# Side-chain replacements in a minibinder against the flavin reductase RutF

The target was RutF, an NADH-FMN oxidoreductase of the flavin reductase (DIM6/NTAB) family from Gammaproteobacteria.

Target sequence: MQQDSKECRYPETSGSTCTKTAEQDVGPATAHEQRQCRNALGRFTTGVCIVSAYDAVRGPIAMTINSFSSLSLDPCLIQWNIKKKSLCYSLFSQLHSYAISVLSEKQSDISSRYSKAGDHVMNPDDYSISATGLPYVKGCLVHFECRNWRLIDAGDHKIVVATVDKFSTGSEERPLVFFGGKYWPLHID

Starting minibinder, 84 residues: MVKVEVKKLDLKGVEEEVYWITVFIYGKDLNKFLEKLEEKFPDKFNIQYPHPSKDKELAKQGVWEAVLAMRGENLDEILSYILS

The two are predicted to dock like this:
């Protein structure tokens, strides 16, 4: 999973005029402030996804994200965030097509494998090939086949807005949950 | 269209066969070519990142490279269309 390592900048409090300028008001947060913000952000529960595509040199590559969100149904749009310093940045920021796979509770090892620094080359046991020829995570709950629509600068990341060209539902397993910096199963009575 | 190259991806441990067709095509023709291909073969291939040719002489002539990835079962019909 792409951990949120972004520096967090606190907005001005309610009832005050924002007078900040680029050179004075938007500086890096201290290491302490970053830790505090990361911990607070971790209280917001997410699912976990894998973004996958072909790299010309490395072959199938993947990256764990927890920033996937739905955005629009007409057109069908989703969003996710990519760190500008990621080794996968140039590939995914300029791709036409890639897949996003939603992970099941049984796939925390896959999430961990592709969230770490490294070459991000997909283990053959982790993926299958879609009808259109894209690598997606074997056994996932659903995978979306996406094309980038717009990229938006946002600090040390870009927000990626993408169309969903098609999707395929898969496993009816329960989802993998990310909360408090850890993976959890979803409890359903 | 200037030329076409075909490569089978070596996906060890994977049952599916995937091929890349690299189309070398003048940039002015690229978008129309890709639109016609997607119209003809919906859901049978995906387009990797198109870029100016890595061959410097072809790039000077305005030639681009577009890589089309597909499963092996779709190779013959798509390649035949491209070469027709």
């Amino acid at each position: 999973m792409q951990q949120d390592s972004k520096e967090c900048r606190y907005p001005e409090t309610s009832g005050s005029t924002c007078t900040k300028t680029a050179e004075q008001d938007v500086g890096p947060a201290t290491a302490h402030e970053q830790r505090q913000c990361r911990n607070a952000l971790g209280r917001f529960t997410t699912g976990v996804c894998i973004v996958s595509a072909y790299d010309a040199v490395r072959g199938p590559i993947a990256m764990t994200i927890n920033s996937f969100s739905s955005l629009s149904l007409d057109p069908c749009l989703i969003q996710w965030n990519i760190k500008k310093k990621s080794l996968c940045y140039s590939l995914f920021s300029q791709l036409h097509s890639y897949a996003i796979s939603v992970l099941s509770e049984k796939q925390s090892d896959i999430s961990s494998r592709y969230s770490k620094a490294g070459d991000h080359v997909m283990n053959p046991d982790d993926y299958s090939i879609s009808a259109t020829g894209l690598p997606y995570v074997k056994g996932c709950l659903v995978h979306f086949e996406c094309r980038n629509w717009r990229l938006i600068d946002a600090g040390d990341h870009k927000i990626v807005v993408a169309t969903v060209d098609k999707f395929s539902t898969g496993s009816e397993e329960r989802p993998l949950v990310f909360f408090g910096g850890k993976y959890w199963p979803l409890h359903i009575d | 269209m200037v030329k076409v190259e075909v490569k089978k991806l070596d996906l060890k441990g994977v049952e599916e066969e995937v091929y890349w067709i690299t189309v070398f095509i003048y940039g002015k023709d690229l978008n129309k070519f890709l639109e016609k291909l997607e119209e003809k073969f919906p859901d049978k291939f995906n387009i990797q990142y198109p870029h100016p040719s890595k061959d410097k002489e072809l790039a000077k002539q305005g030639v681009w490279e577009a890589v089309l990835a597909m499963r092996g079962e779709n190779l013959d019909e798509i390649l035949s269309y491209i070469l027709s």

All structures and binding outcomes described here were computed rather than measured.

## E16→D/R71→W

E16→D/R71→W rendered the binder far less potent in prediction. The binder's loop residue E16 had rested against target I129, while R71, on strand 4, had touched target I129 and A131 and hydrogen-bonded to the I129 backbone. The candidate could not be placed reliably on the target, and the effects of shortening one side chain and making the other aromatic could not be separated.

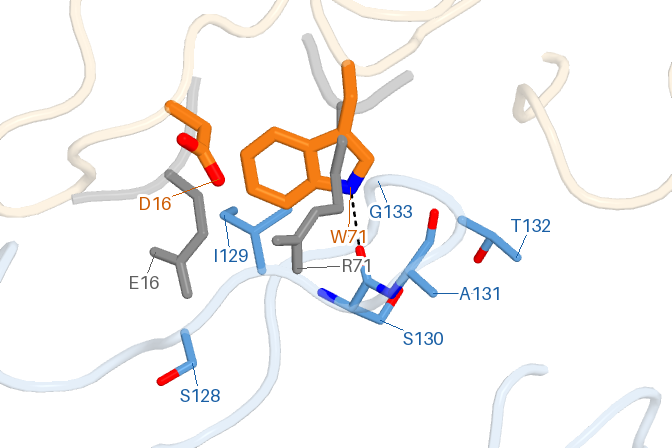
R71→W and E16→D near target residues S128 to G133, with old side chains gray, new ones orange and target residues blue. Each close-up shows one of several predicted models, with close polar atoms joined by dashes; only those that persist from model to model count as bonds in the text.

## K44→I/Q48→Y

With K44→I/Q48→Y, predicted recognition deteriorated sharply. The binder's K44, in a loop, had only grazed target A131 and T132, and Q48, on strand 3, had brushed target Y54, L95 and H96. Exchanging these flexible polar residues for more hydrophobic ones left no dependable model of the complex, which such light contacts did not explain.

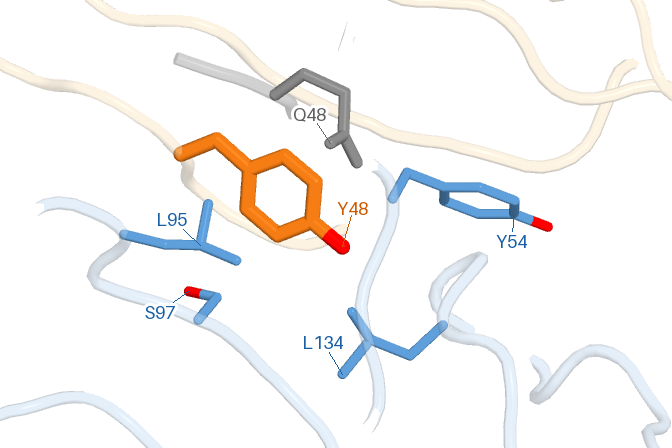
Q48→Y beside target Y54, L95, S97 and L134.

## L9→G/R71→F

L9→G/R71→F was flagged for a large drop in predicted affinity. Glycine removed the binder loop side chain that had leaned on target Y54, and phenylalanine lacked the donors with which R71 had reached the target's I129 backbone. Either could have explained why no convincing binding mode emerged.

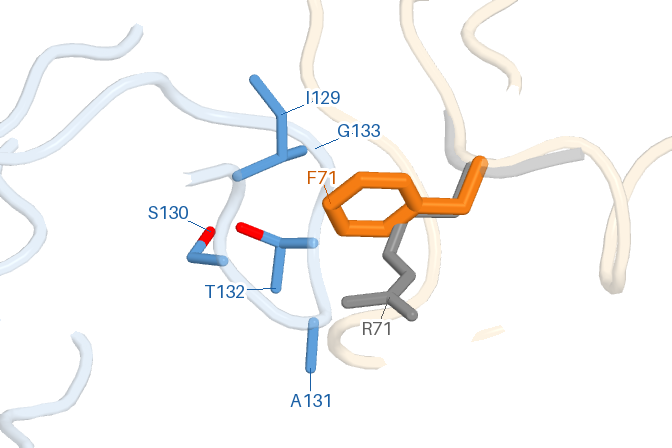
R71→F laid onto the earlier design's pose, near target I129 to G133.

## G13→I

The computed verdict on G13→I was strongly destabilizing for binding. The binder's G13 had made only glancing contact with target P124, and the candidate's position on the target was uncertain. Glycine permits backbone angles that a β-branched residue disfavors, so isoleucine may have distorted this loop.

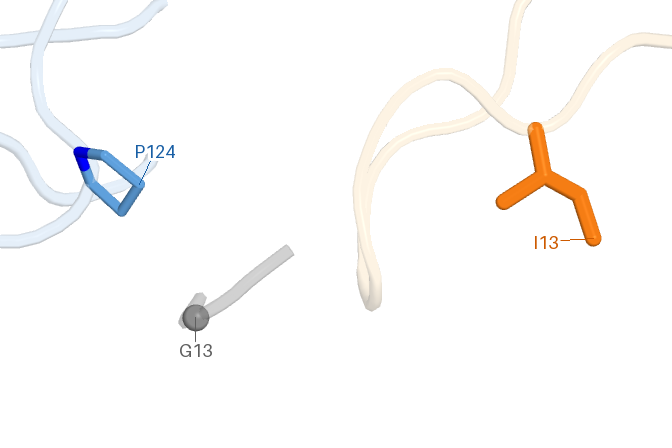
G13→I laid onto the earlier design's pose, next to target P124.

## W20→Y

The model suggested that W20→Y left affinity much lower than before. On the binder's strand 2, W20 had lain against target Y54 and A56. Tyrosine gave no reliable complex, perhaps because its hydroxyl was poorly accommodated at this largely nonpolar contact.

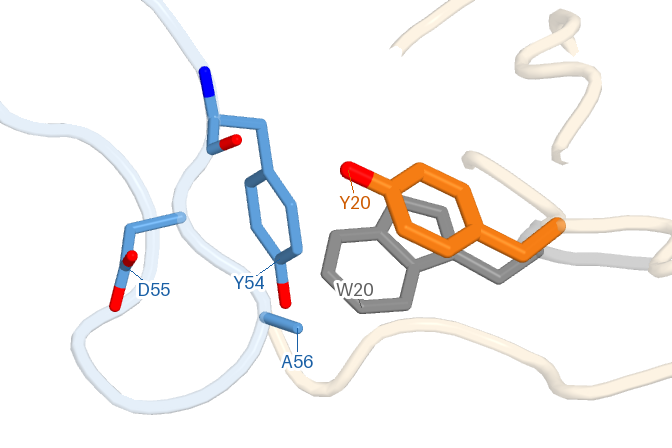
W20→Y beside target Y54, D55 and A56.

## L11→N

L11→N made the binder less potent in the model. Leucine in this binder loop had contacted target P60, whereas asparagine settled against target Y54, hydrogen-bonding to it and making a backbone hydrogen bond with target Y127. The binder's K12 took up contact with target P60 and V121, and its K7 bonded to the target's A56 backbone. These gains apparently did not repay the loss of leucine's nonpolar fit.

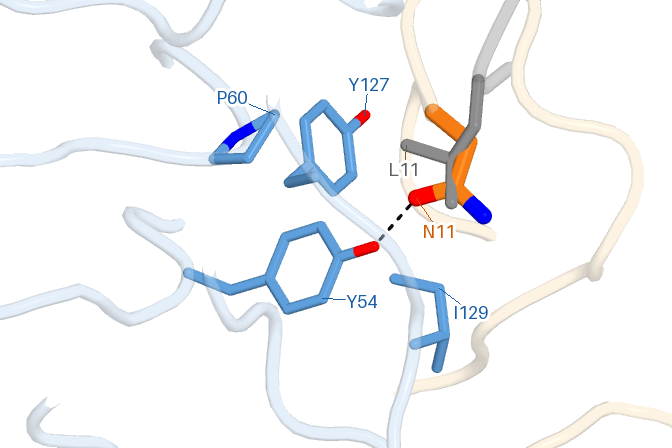
L11→N among target Y54, P60, Y127 and I129.

## L11→M/E38→I

Recognition was predicted to deteriorate with L11→M/E38→I. Methionine kept target P60 and reached target Y54, Y127 and I129 as well, but isoleucine on the binder's helix 1 gave up the salt bridge from E38 to target R147. The binder's V18 also left target Y54, and its R71 stopped resting on target I129. The lost charge pair or the displaced neighbors may have outweighed methionine's wider reach.

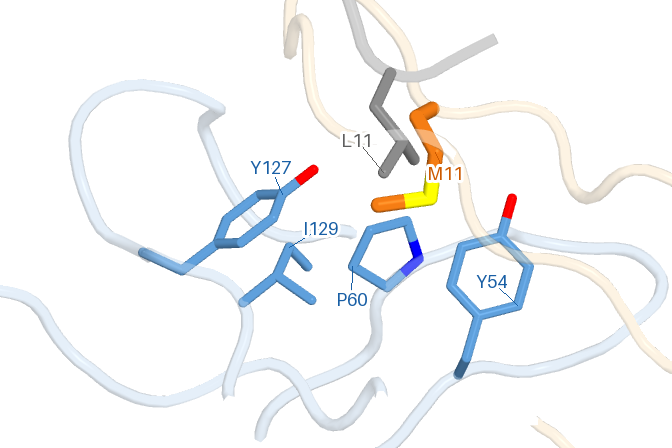
L11→M among target Y54, P60, Y127 and I129.

## E16→Q/P50→I

Predicted affinity went up with E16→Q/P50→I, and this candidate replaced the starting design as the baseline. Both binder positions kept their target partners, Q16 against I129 and I50, on strand 3, against H96. The visible gain was at the binder's N46, which formed new hydrogen bonds to target S97, T132 and E145. Removing a charge beside a hydrophobic residue could have helped, as could freeing the strand from proline, but neither was tested alone.

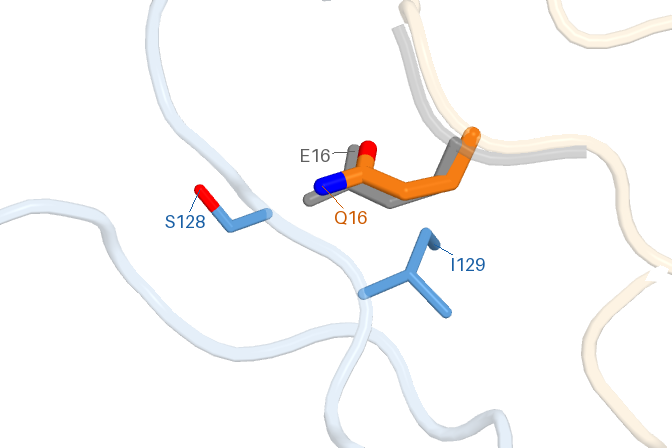
E16→Q beside target S128 and I129.

## R71→F

R71→F alone was computed to be strongly destabilizing for binding. Phenylalanine kept arginine's contacts with target I129 and A131 and added S130. Elsewhere, however, the binder's Q16, V18 and N46 lost their packing against target I129, Y54 and S97, respectively. A rigid ring probably fitted here less well than a flexible, charged chain, consistent with both earlier aromatic replacements at this position.

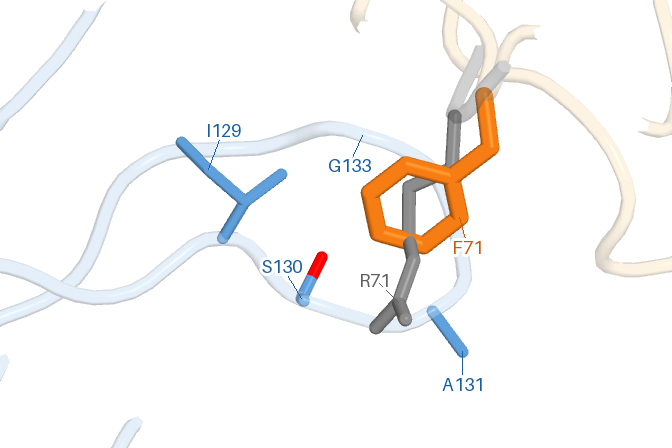
R71→F near target I129, S130, A131 and G133.

## N46→D

Modelling put affinity lower after N46→D. On the binder's strand 3, aspartate retained the main-chain pairing with target T132, the hydrogen bond to S97 and the contact with L134, but lost asparagine's other bonds to target T132 and E145. The binder's I47 also lost its main-chain bond to target S97, and new contacts around target Y54 to A56 did not compensate. A carboxylate cannot donate hydrogen bonds as an amide does, and target E145 may have repelled it.

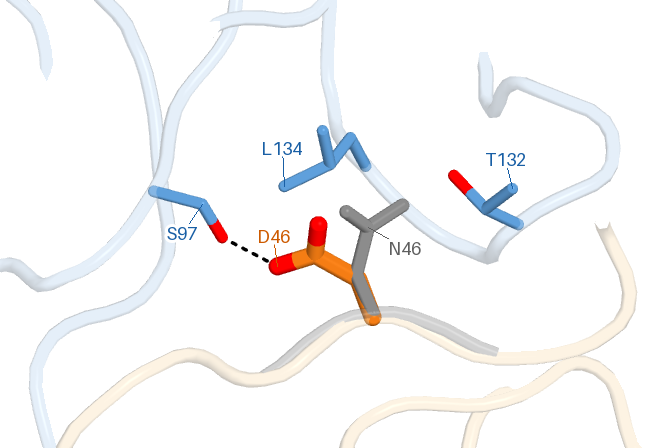
N46→D near target S97, T132 and L134, with the old binder laid onto the new pose.

## W20→F

W20→F rendered the binder more potent in prediction and was carried into the baseline. Phenylalanine stayed on target Y54 but no longer touched A56, and the binder's N46 shed its recently gained hydrogen bonds, so the contacts did not account for the improvement. Taken with the tyrosine result, obtained on the starting design, it suggested a preference for a compact ring without a hydroxyl.

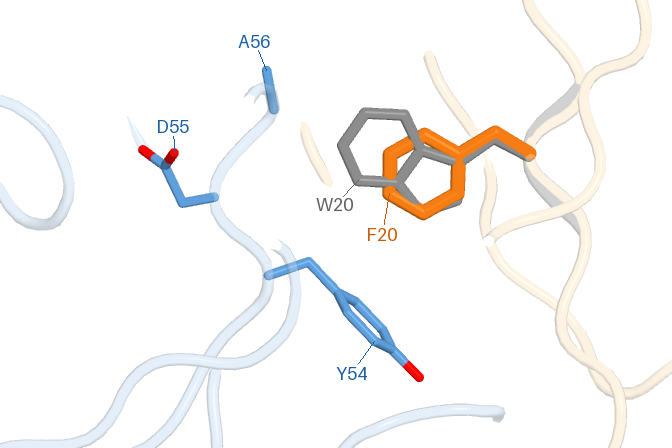
W20→F beside target Y54, D55 and A56.

## K7→H/Q48→R

With K7→H/Q48→R, modelled recognition declined. Histidine on the binder's strand 1 skimmed target A56 just as lysine had. Arginine preserved Q48's main-chain bond to target H96, contacted target L95 and hydrogen-bonded to the target's Y54 backbone. Meanwhile, the binder's Y49 lost its own bond to that backbone, and its L11 moved from target P60 to Y54. Arginine may have displaced a useful interaction, although the pairing left the cause open.

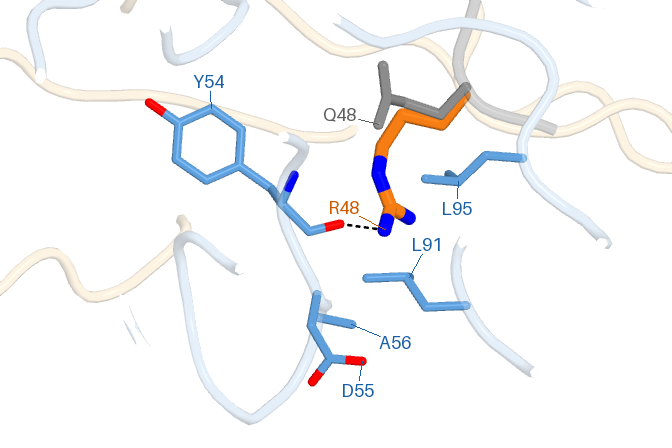
Q48→R near target Y54, D55, A56, L91 and L95, with the old binder laid onto the new pose.

## K54→Q

Predicted affinity was essentially flat after K54→Q. Neither lysine nor glutamine in this binder loop made lasting contact with the target, which probably explained the indifference. The baseline kept lysine.

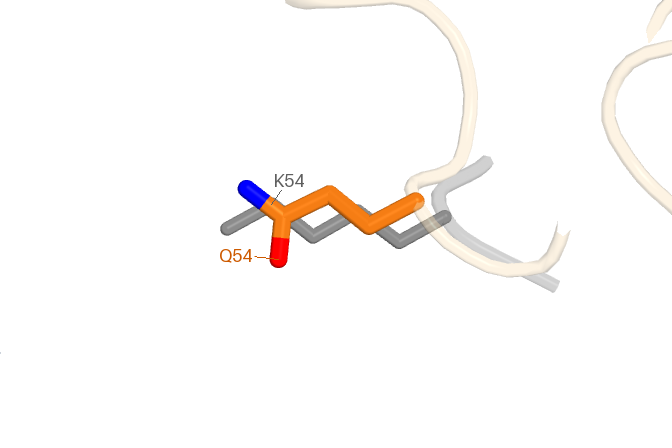
K54→Q, with no target residue close enough to be drawn.

## N46→L

The model judged N46→L destabilizing for binding. Leucine spread across target S97, T132, G133 and L134, but both the main-chain pairing and the side-chain hydrogen bond with the target's T132 backbone disappeared. As with aspartate, losing a donor to that backbone seemed costly, and extra nonpolar contact did not make up for it.

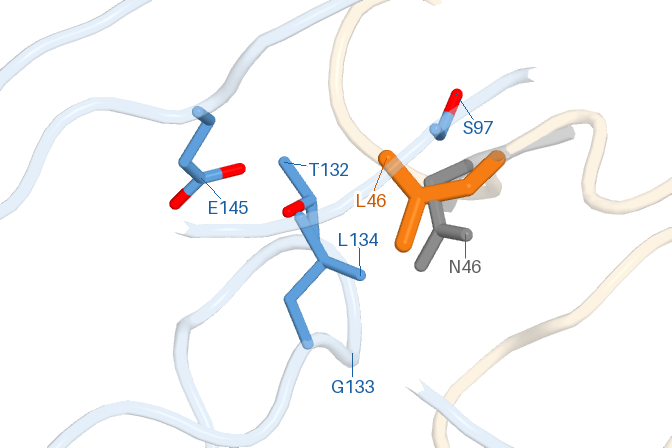
N46→L among target S97, T132, G133, L134 and E145.

## L11→R/V18→L

The model suggested that L11→R/V18→L left affinity far below the baseline's. Arginine abandoned L11's contact with target P60 and found no stable partner, while leucine on the binder's strand 2 touched target Y54 and I129, as valine had. The binder's V14 lost target P124, and its Y49 lost the bond to the target's Y54 backbone. A charge in this hydrophobic loop site was a plausible cause, but added bulk at position 18 could also have contributed.

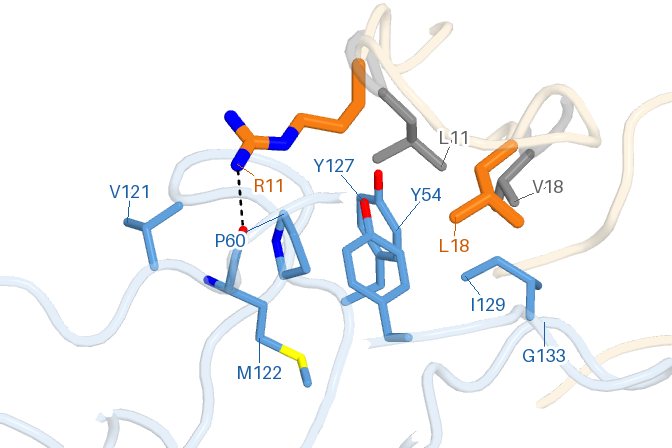
V18→L and L11→R near target Y54, P60, V121, M122, Y127, I129 and G133.

## N46→S

N46→S raised the binder's predicted potency and became the baseline. Serine kept the main-chain pairing, the side-chain bond to the target's T132 backbone and the contact with target L134, while adding packing against T132. Its small, neutral side chain probably allowed a closer fit while preserving the bond that aspartate and leucine had lost.

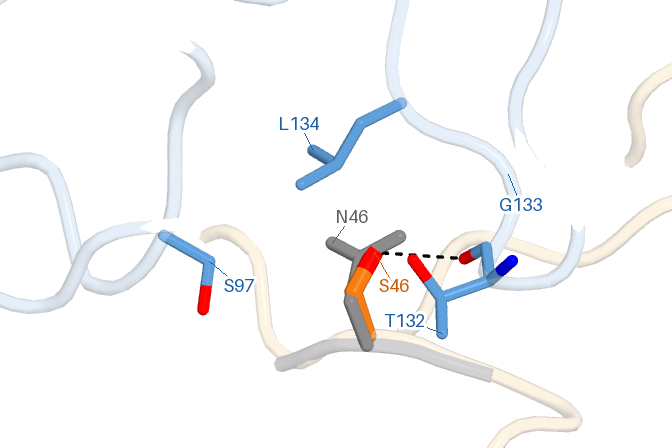
N46→S among target S97, T132, G133 and L134.

## The resulting design and the target's preferences

The best design carried E16→Q/W20→F/N46→S/P50→I. It was predicted to bind far better than the start, with a confidently modelled interface.

Final sequence: MVKVEVKKLDLKGVEQEVYFITVFIYGKDLNKFLEKLEEKFPDKFSIQYIHPSKDKELAKQGVWEAVLAMRGENLDEILSYILS

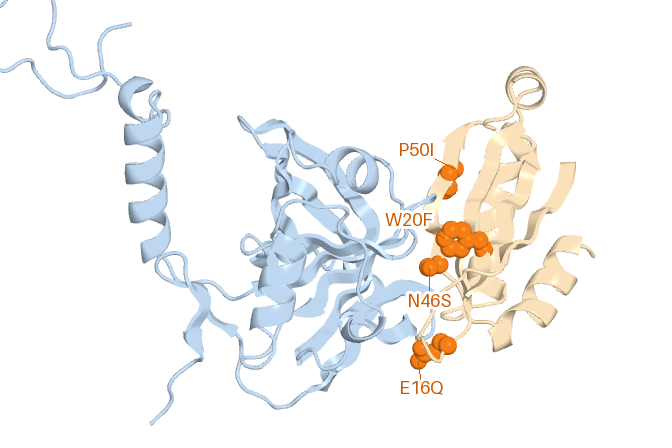
The whole final complex, with the target pale blue, the binder pale orange and side chains that differ from the start as orange spheres.

The predictions favored a binder whose strand 3 made main-chain hydrogen bonds to the target, from S46 to T132, I47 to S97 and Q48 to H96. Position 46 did best with a small, neutral donor, and worse with an acidic or hydrophobic residue. The binder's Y49 extended this site, bonding to the target's Y54 backbone and resting on target L91 and L95.

Target Y54 was surrounded by binder L9, F20, Q48 and A69, with phenylalanine the preferred ring at position 20. Target I129 was covered by binder Q16, V18 and R71, with arginine favored over aromatics at 71. In the binder loop, hydrophobic L11 and V14 met target P60, P124 and Y127, and no alternative tried at position 11 improved on leucine.

The clearest things to avoid were isoleucine at binder position 13, tyrosine at 20 and phenylalanine at 71. Support for Q16 and I50, and against larger residues at 48, came only from paired replacements. Additional contacts alone were a poor guide, since several candidates gained them while disturbing their neighbors and lost predicted affinity.